The target was a PCI domain-containing protein from Candidatus Lokiarchaeota archaeon.

Target sequence: MILKLKQSEKNRVLIKRTILELGTKYPRIEMKEIAEKCGELPDLIIDVLQKMIKNEEIYAAYFKTSQTVAFNQQANINEIDLLMERYNDWETTRLKKK

Starting nanobody, numbered sequentially along the chain: QVQLVETGGGLVQAGGSLRLSCAASGNISSIYIYGWFRQAPGKQRELVAAINFLGITRYADSVKGRFTISRDNTKGSVYLQMNSLKPEDTAVYYCAAFQRAFGRLEIAYWGRGTQVTVSS

In silico complex, binder last:
Amino acid sequence: MILKLKQSEKNRVLIKRTILELGTKYPRIEMKEIAEKCGELPDLIIDVLQKMIKNEEIYAAYFKTSQTVAFNQQANINEIDLLMERYNDWETTRLKKK
Amino acid sequence: QVQLVETGGGLVQAGGSLRLSCAASGNISSIYIYGWFRQAPGKQRELVAAINFLGITRYADSVKGRFTISRDNTKGSVYLQMNSLKPEDTAVYYCAAFQRAFGRLEIAYWGRGTQVTVSS
Repeated sequence: MILKLKQSEKNRVLIKRTILELGTKYPRIEMKEIAEKCGELPDLIIDVLQKMIKNEEIYAAYFKTSQTVAFNQQANINEIDLLMERYNDWETTRLKKK
Repeated sequence: QVQLVETGGGLVQAGGSLRLSCAASGNISSIYIYGWFRQAPGKQRELVAAINFLGITRYADSVKGRFTISRDNTKGSVYLQMNSLKPEDTAVYYCAAFQRAFGRLEIAYWGRGTQVTVSS
């Protein structure tokens, strides 16, 4: 059981890396492309992907009918814009965080 | 754990160019945004450029049109091309990595910094 959980965690890290690597190239990716690149079963990939979306690790949607992942480009733009605003006065922000 | 190492700093005349590199190593799969900060003597550290995992970039007004941030996901490297350098750009430049989980984006890792000095 513990070895099974450790192997499942390694597989999940690989799936996350694969999704992010493909996402740098394509705004939409097919499930089969993710599966081919990482060698994992679609059910595990979907579980990882949906948890990433739920936990807001990525701004994306999974479309079950087309079996595709689409990244929300506007949400990712809004995030980086807010980040630039937040750290425009870094000394104040850094002191508050530490 | 993630480690960030900056290289490429140095002394350059005004109007010149430098290219900074940030090598990211370790468990970098959770890093969604990289940024370049700078801190001039006696001044606040400021974010000058940022890039997310989709390749979307943003810049501080003071460097727009002169600086370009880029990344190479296969090497885990982040770059800052600095053109038309001014004495006001003199600072220690730091690479930073941002993580998010549960909807909160925070700076998780800092590099040690590299000095850039622009002489008049």

All structures and effects on binding described here came from a predictive model, and none was measured in the laboratory.

## Step 1: Y32R and F53N

In the binder's CDR1, Y32 packed against target L20 and E57 and hydrogen-bonded to the latter. In CDR2, F53 lay against target L20, I58 and F71. Once Y32R and F53N were made, the binder was predicted to grip the target more tightly than the starting design did, and this variant became the working design.

R32 formed a salt bridge with target E79, hydrogen-bonded to N76 and the E57 backbone, and packed against E57 and Y59. N53 kept the L20 contact and also bonded to the E57 backbone, while binder R100 gained a salt bridge to target E56. This acidic patch probably suited polar and positive groups, although neither mutation could be credited alone.

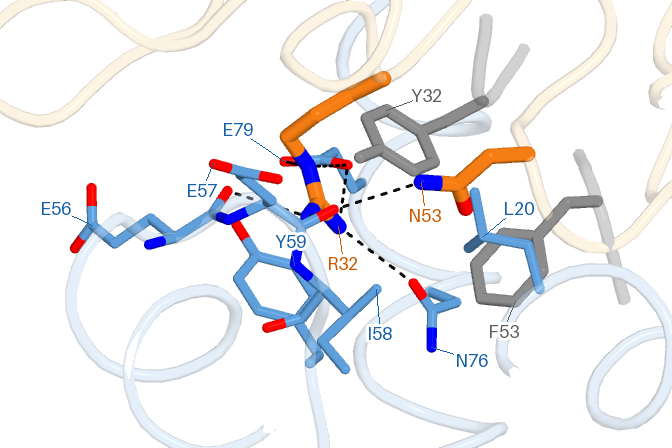
Y32R and F53N near target L20, E57, N76 and E79, with old side chains in gray, new ones in orange and target residues in blue. Throughout, dashed lines are the polar contacts of just the one model drawn; some don't hold up in repeat predictions, and the text doesn't count them.

## Step 2: S29T and I56F

Binder S29, in CDR1, touched and hydrogen-bonded to target K16, while I56, in CDR2, rested on target I77. In summary, S29T with I56F was a predicted improvement, and both were carried forward.

T29 still touched K16, without the hydrogen bond. F56 spanned target Q73 and I77, and binder N52 gained a hydrogen bond to the target's N76 backbone. The ring's broader coverage of this helix may have explained the gain.

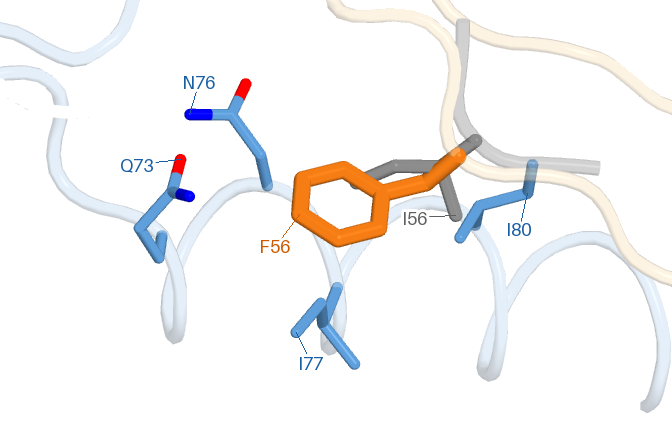
I56F beside target Q73, N76, I77 and I80.

## Step 3: R32F and F98I

R32F replaced the arginine linked to target E56, E57, Y59, N76 and E79. F98I altered a CDR3 residue that packed against target L83 and Y87. The variant's predicted affinity decreased sharply, and it was discarded.

F32 touched only E57, and I98 only L83. The loss of a charged hydrogen-bond network and the loss of aromatic packing on Y87 were both plausible causes.

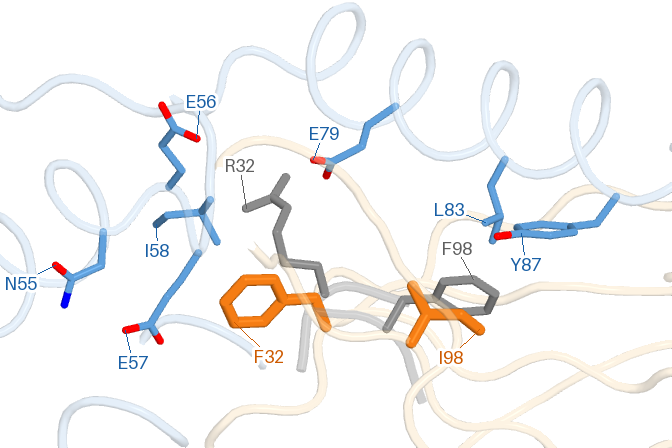
R32F and F98I with target E57, E79, L83 and Y87.

## Step 4: F56Y and L105F

Binder F56 covered target Q73 and I77. L105, in CDR3, packed against target E79 and L83, and its backbone hydrogen-bonded to R86. When F56Y and L105F were applied, modelled binding weakened greatly, so the working design stood.

Y56 added a hydrogen bond to Q73 and contact with N76. F105 kept the packing but lost the R86 bond, and binder R32 let go of target Y59 and N76. A rigid ring at 105 may have displaced the loop, outweighing anything the new hydroxyl offered.

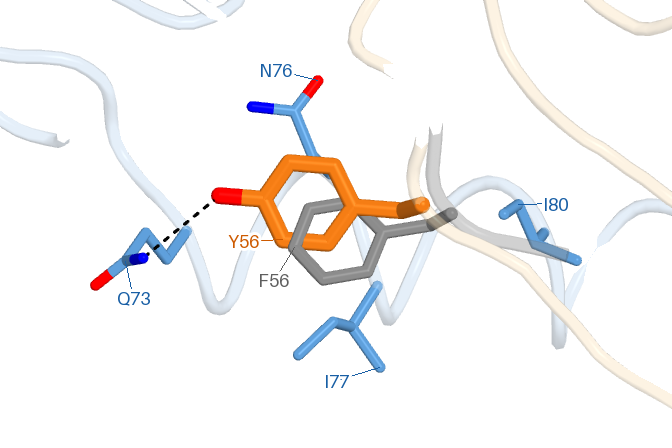
F56Y beside target Q73, N76 and I77.

## Step 5: L54T and L105F

L105F, at the site facing target E79 and L83, was next paired with L54T in CDR2, where the leucine lay against target G23, F71 and N76. After these mutations, the binder was expected to bind far more loosely, and neither was kept.

The model could not place the variant reliably, leaving no contacts to interpret. Threonine, being shorter and more polar, may have covered the surface around F71 poorly, but L105F had already appeared in one weakened variant.

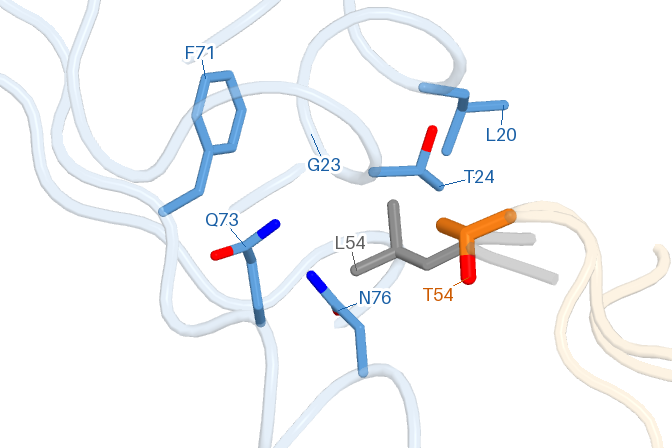
L54T near target G23, F71 and N76.

## Step 6: N53K and L105W

Binder N53 touched target L20 and bonded to the E57 backbone, while L105 sat on target E79 and L83. The model indicated that if N53K and L105W were made, binding would probably be severely compromised. Both were rejected.

No dependable binding arrangement emerged. Tryptophan may have been too bulky at 105, or lysine too long to reproduce the asparagine's backbone bond.

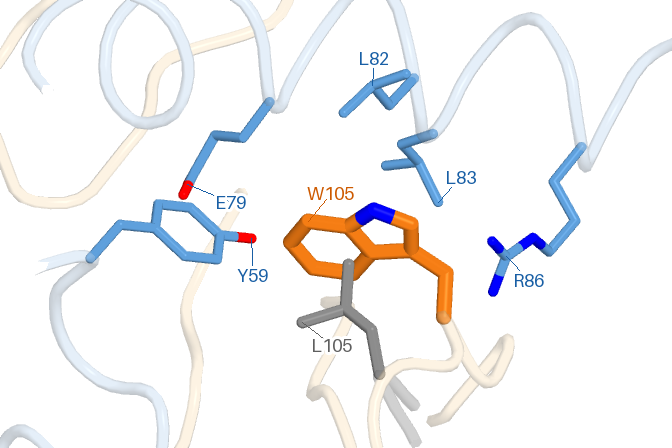
L105W near target E79, L83 and R86.

## Step 7: A50L and L105M

A50L enlarged a CDR2 residue that touched target I80, and L105M placed a flexible chain opposite target E79 and L83. Once both were made, the binder was predicted to hold the target more loosely than the working design, which was retained.

L50 reached I80, L83 and M84, and M105 preserved the leucine's contacts, including the R86 bond. Binder R32, however, lost its hydrogen bonds to target N76 and the E57 backbone, though it gained one to Y59. Extra bulk at 50 may have shifted the binder enough to disturb this network.

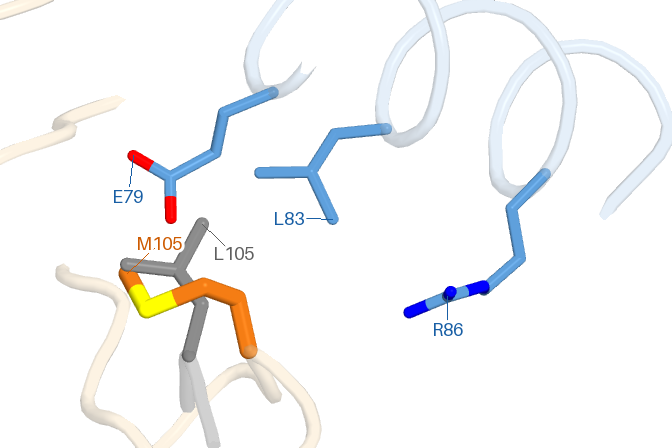
L105M with target E79, L83 and R86.

## Step 8: I33R and N53S

Binder I33, in CDR1, packed against target E79, I80 and L83, while N53 contacted target L20 and the E57 backbone. Overall, I33R with N53S was a large predicted setback and was not adopted.

R33 made a salt bridge with E79 but lost I80, and S53 kept the backbone bond but lost L20. Binder R32 also lost contact with target Y59 and its bond to the E57 backbone. A second arginine beside E79 apparently did not make up for the lost nonpolar packing.

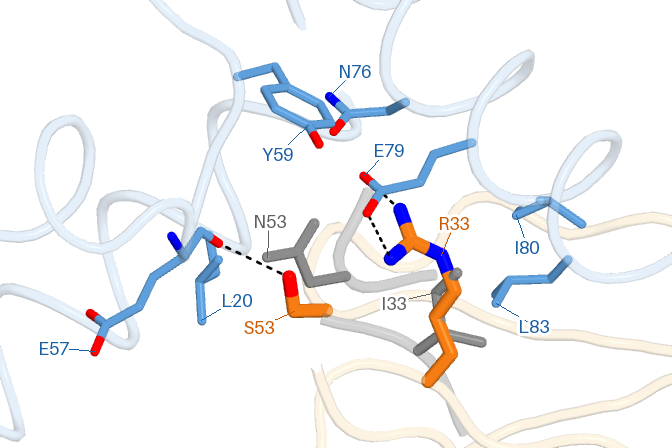
I33R and N53S near target L20, E57, E79, I80 and L83.

## Step 9: I33T and G55R

I33T shortened the residue resting on target E79, I80 and L83, and G55R added a side chain in CDR2, where glycine only grazed target T24. Computed affinity fell steeply, and the working design was unchanged.

T33 merely brushed L83, and R55 found no stable partner. Together with step 8, this suggested that position 33 needed a hydrophobic side chain able to reach I80, although replacing glycine could also have strained CDR2.

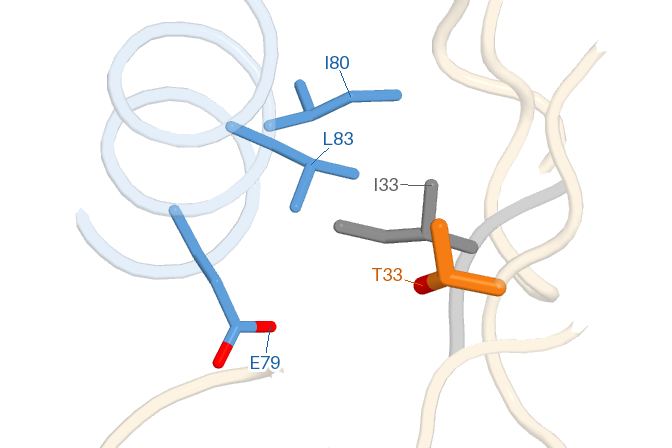
I33T beside target E79, I80 and L83.

## Step 10: S30A and N52D

Binder S30, in CDR1, made slight contact with target E57, and N52, in CDR2, hydrogen-bonded to the target's N76 backbone. When S30A and N52D were applied, predicted binding strengthened, and the variant became the working design.

A30 packed against E57, while D52 both hydrogen-bonded to and packed against N76. Binder N53 and F56 also gained contact with N76, and L54 reached target Q73. The benefit may have come from CDR2 settling more closely around N76, whose amide can donate a hydrogen bond to a carboxylate.

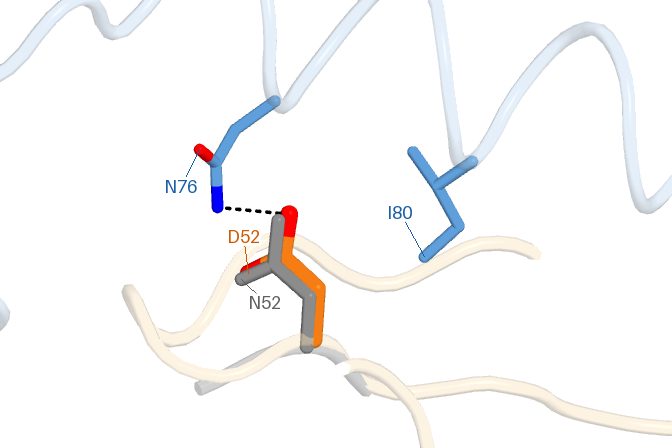
N52D with target N76 and I80.

## Step 11: A50W and F98Y

Binder A50 touched target I80, and F98 lay on target L83 and Y87. After A50W and F98Y, the binder was expected to bind much more loosely, and the pair was dropped.

The binder adopted a different pose, with W50 against target Y87 and W90, and Y98 against R86 and W90. As leucine had hinted in step 7, there was probably little room at 50, though the added hydroxyl at 98 could have contributed.

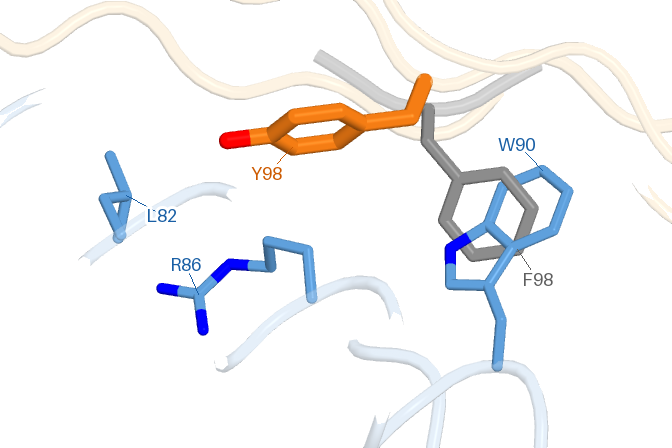
F98Y near target L82, R86 and W90, with the earlier binder laid onto the variant's pose.

## Step 12: T29D and F98G

Binder T29 now packed against target K16 and L20. T29D gave it a negative charge, while F98G removed the ring covering target L83 and Y87. If both were made, binding was predicted to be heavily compromised, so neither was retained.

D29 only skimmed target V13 and K16, forming no salt bridge with the lysine. G98 made no lasting contact, and binder A30 and R32 also lost packing. Stripping hydrophobic contact from separate parts of the interface probably loosened the whole.

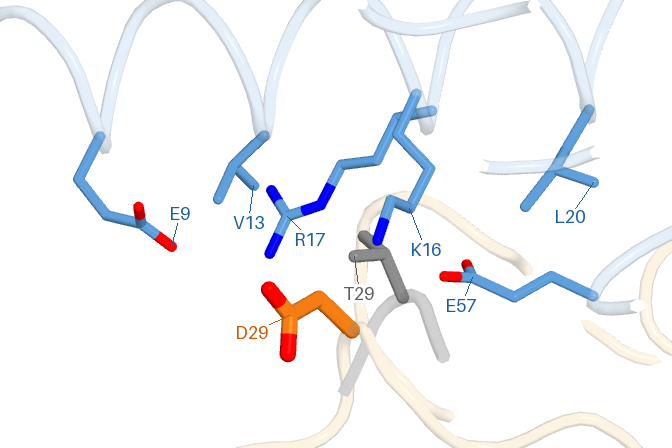
T29D near target V13, K16 and L20.

## Step 13: L54D and Y59G

In CDR2, binder L54 contacted target G23, F71, Q73 and N76, whereas binder Y59 scarcely reached target M84. With L54D and Y59G in place, the modelled grip was far looser than that of the working design, which stayed.

The binder's position could not be predicted with confidence. A carboxylate would be poorly suited to the surface around F71, and glycine at 59 might have destabilized the nanobody itself.

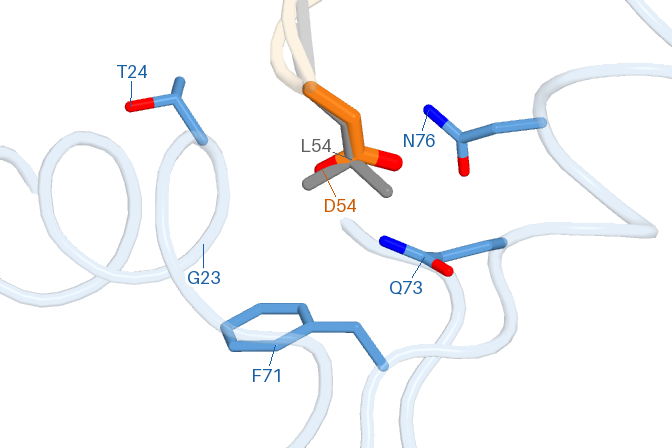
L54D near target G23, F71, Q73 and N76, with the variant laid onto the earlier design's pose.

## Step 14: T57R and I107A

Binder T57, in CDR2, lightly touched target I80, and I107, in CDR3, packed against target Y87. Taken together, T57R and I107A were a major predicted setback and were set aside.

R57 remained peripheral, while A107 retained only a glancing contact with Y87. Binder T29, A30 and R32 each lost an interaction as well. Reduced coverage of Y87 was the likelier cause, but the local contacts did not explain these distant changes.

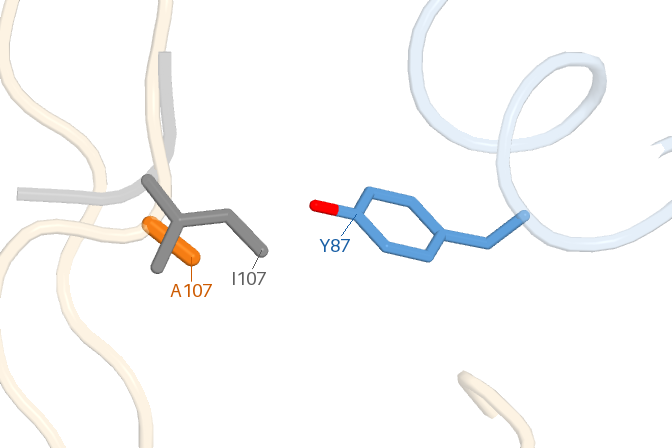
I107A beside target Y87.

## Step 15: I33R and L105T

Binder I33 and L105 both packed against target E79 and L83, with I33 also reaching I80. The predicted affinity of the I33R and L105T variant dropped markedly, and it was not pursued.

No trustworthy complex was obtained. Both replacements were more polar, and they probably deprived L83 and its neighbours of nonpolar partners.

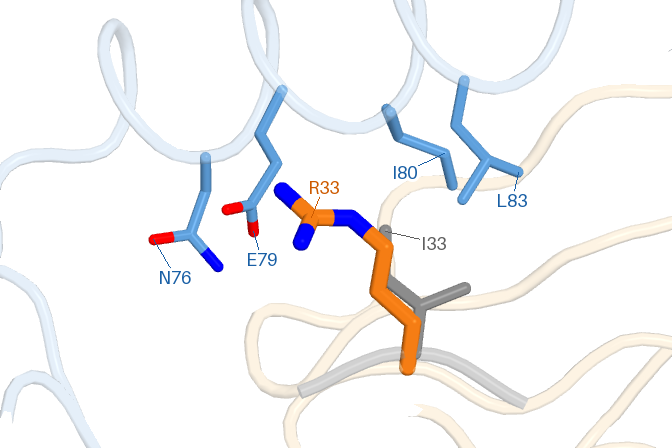
I33R near target E79, I80 and L83, with the variant laid onto the earlier design's pose.

## Step 16: L54H and R58V

Binder L54 rested on target G23, F71, Q73 and N76. R58, also in CDR2, packed against target I80 and M84 and formed a salt bridge with D81. When L54H and R58V were applied, computed binding weakened drastically, and the working design was kept.

The pose was too uncertain to inspect. Valine could not form the salt bridge, and histidine, like threonine and aspartate before it, brought polarity to a site that seemed to prefer leucine.

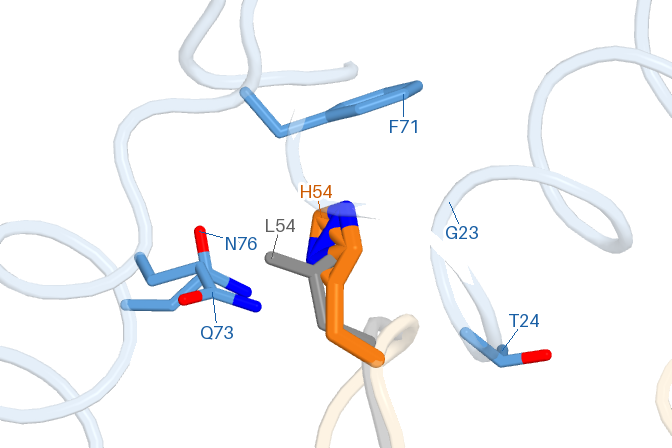
L54H near target G23, F71, Q73 and N76, with the variant laid onto the earlier design's pose.

## Step 17: F98L and L105R

Binder F98 covered target L83 and Y87, while L105 contacted target E79, L83 and R86. After F98L and L105R, the binder was predicted to bind far more loosely, and both were declined.

Again the model found no convincing placement. Leucine may have been too small to replace the ring, and arginine, although near E79, would have put a charge beside hydrophobic L83 and positive R86.

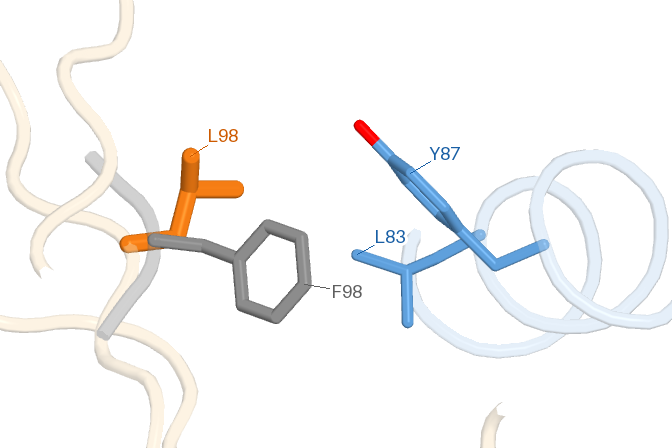
F98L near target L83 and Y87, with the variant laid onto the earlier design's pose.

## The resulting design

The best design was that of step 10, carrying S29T, S30A, Y32R, N52D, F53N and I56F. It was predicted to bind far better than the starting nanobody, with a confidently modelled interface.

Final sequence: QVQLVETGGGLVQAGGSLRLSCAASGNITAIRIYGWFRQAPGKQRELVAAIDNLGFTRYADSVKGRFTISRDNTKGSVYLQMNSLKPEDTAVYYCAAFQRAFGRLEIAYWGRGTQVTVSS

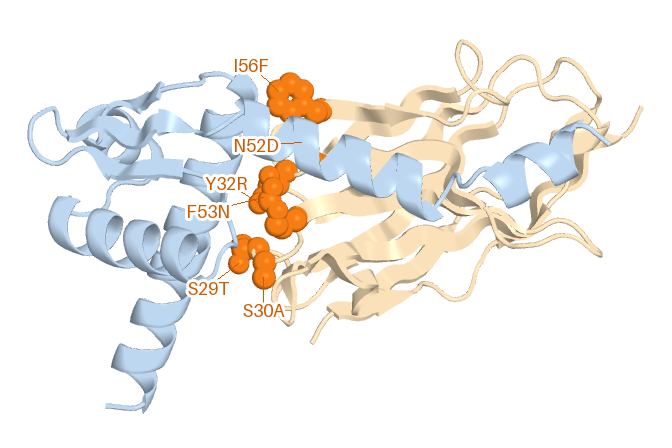
The whole final complex, with the target in pale blue, the binder in pale orange and side chains that differ from the start as orange spheres.

Because mutations were always paired, preferences at single positions remained inferences. Opposite the target's polar patch of E56, E57, N76 and E79, the predictions favored arginine at binder position 32 and short hydrogen-bonding side chains at 52 and 53. Binder R100 and R58 supplied further salt bridges, to target E56 and D81.

Along target I80, L83 and Y87, they favored keeping the binder's hydrophobic I33, F98, L105 and I107, supported by framework F37 and L47, with a small residue at 50. Binder L54 suited the surface near target F71, and F56 that near Q73 and I77.

The predictions disfavored bulk at binder position 50, polar residues at 33 and 54, loss of the arginine at 32 or 58, a smaller side chain at 107, and every replacement tried at 98 and 105. Added salt bridges or packing brought no predicted benefit in variants that also disturbed the network around R32.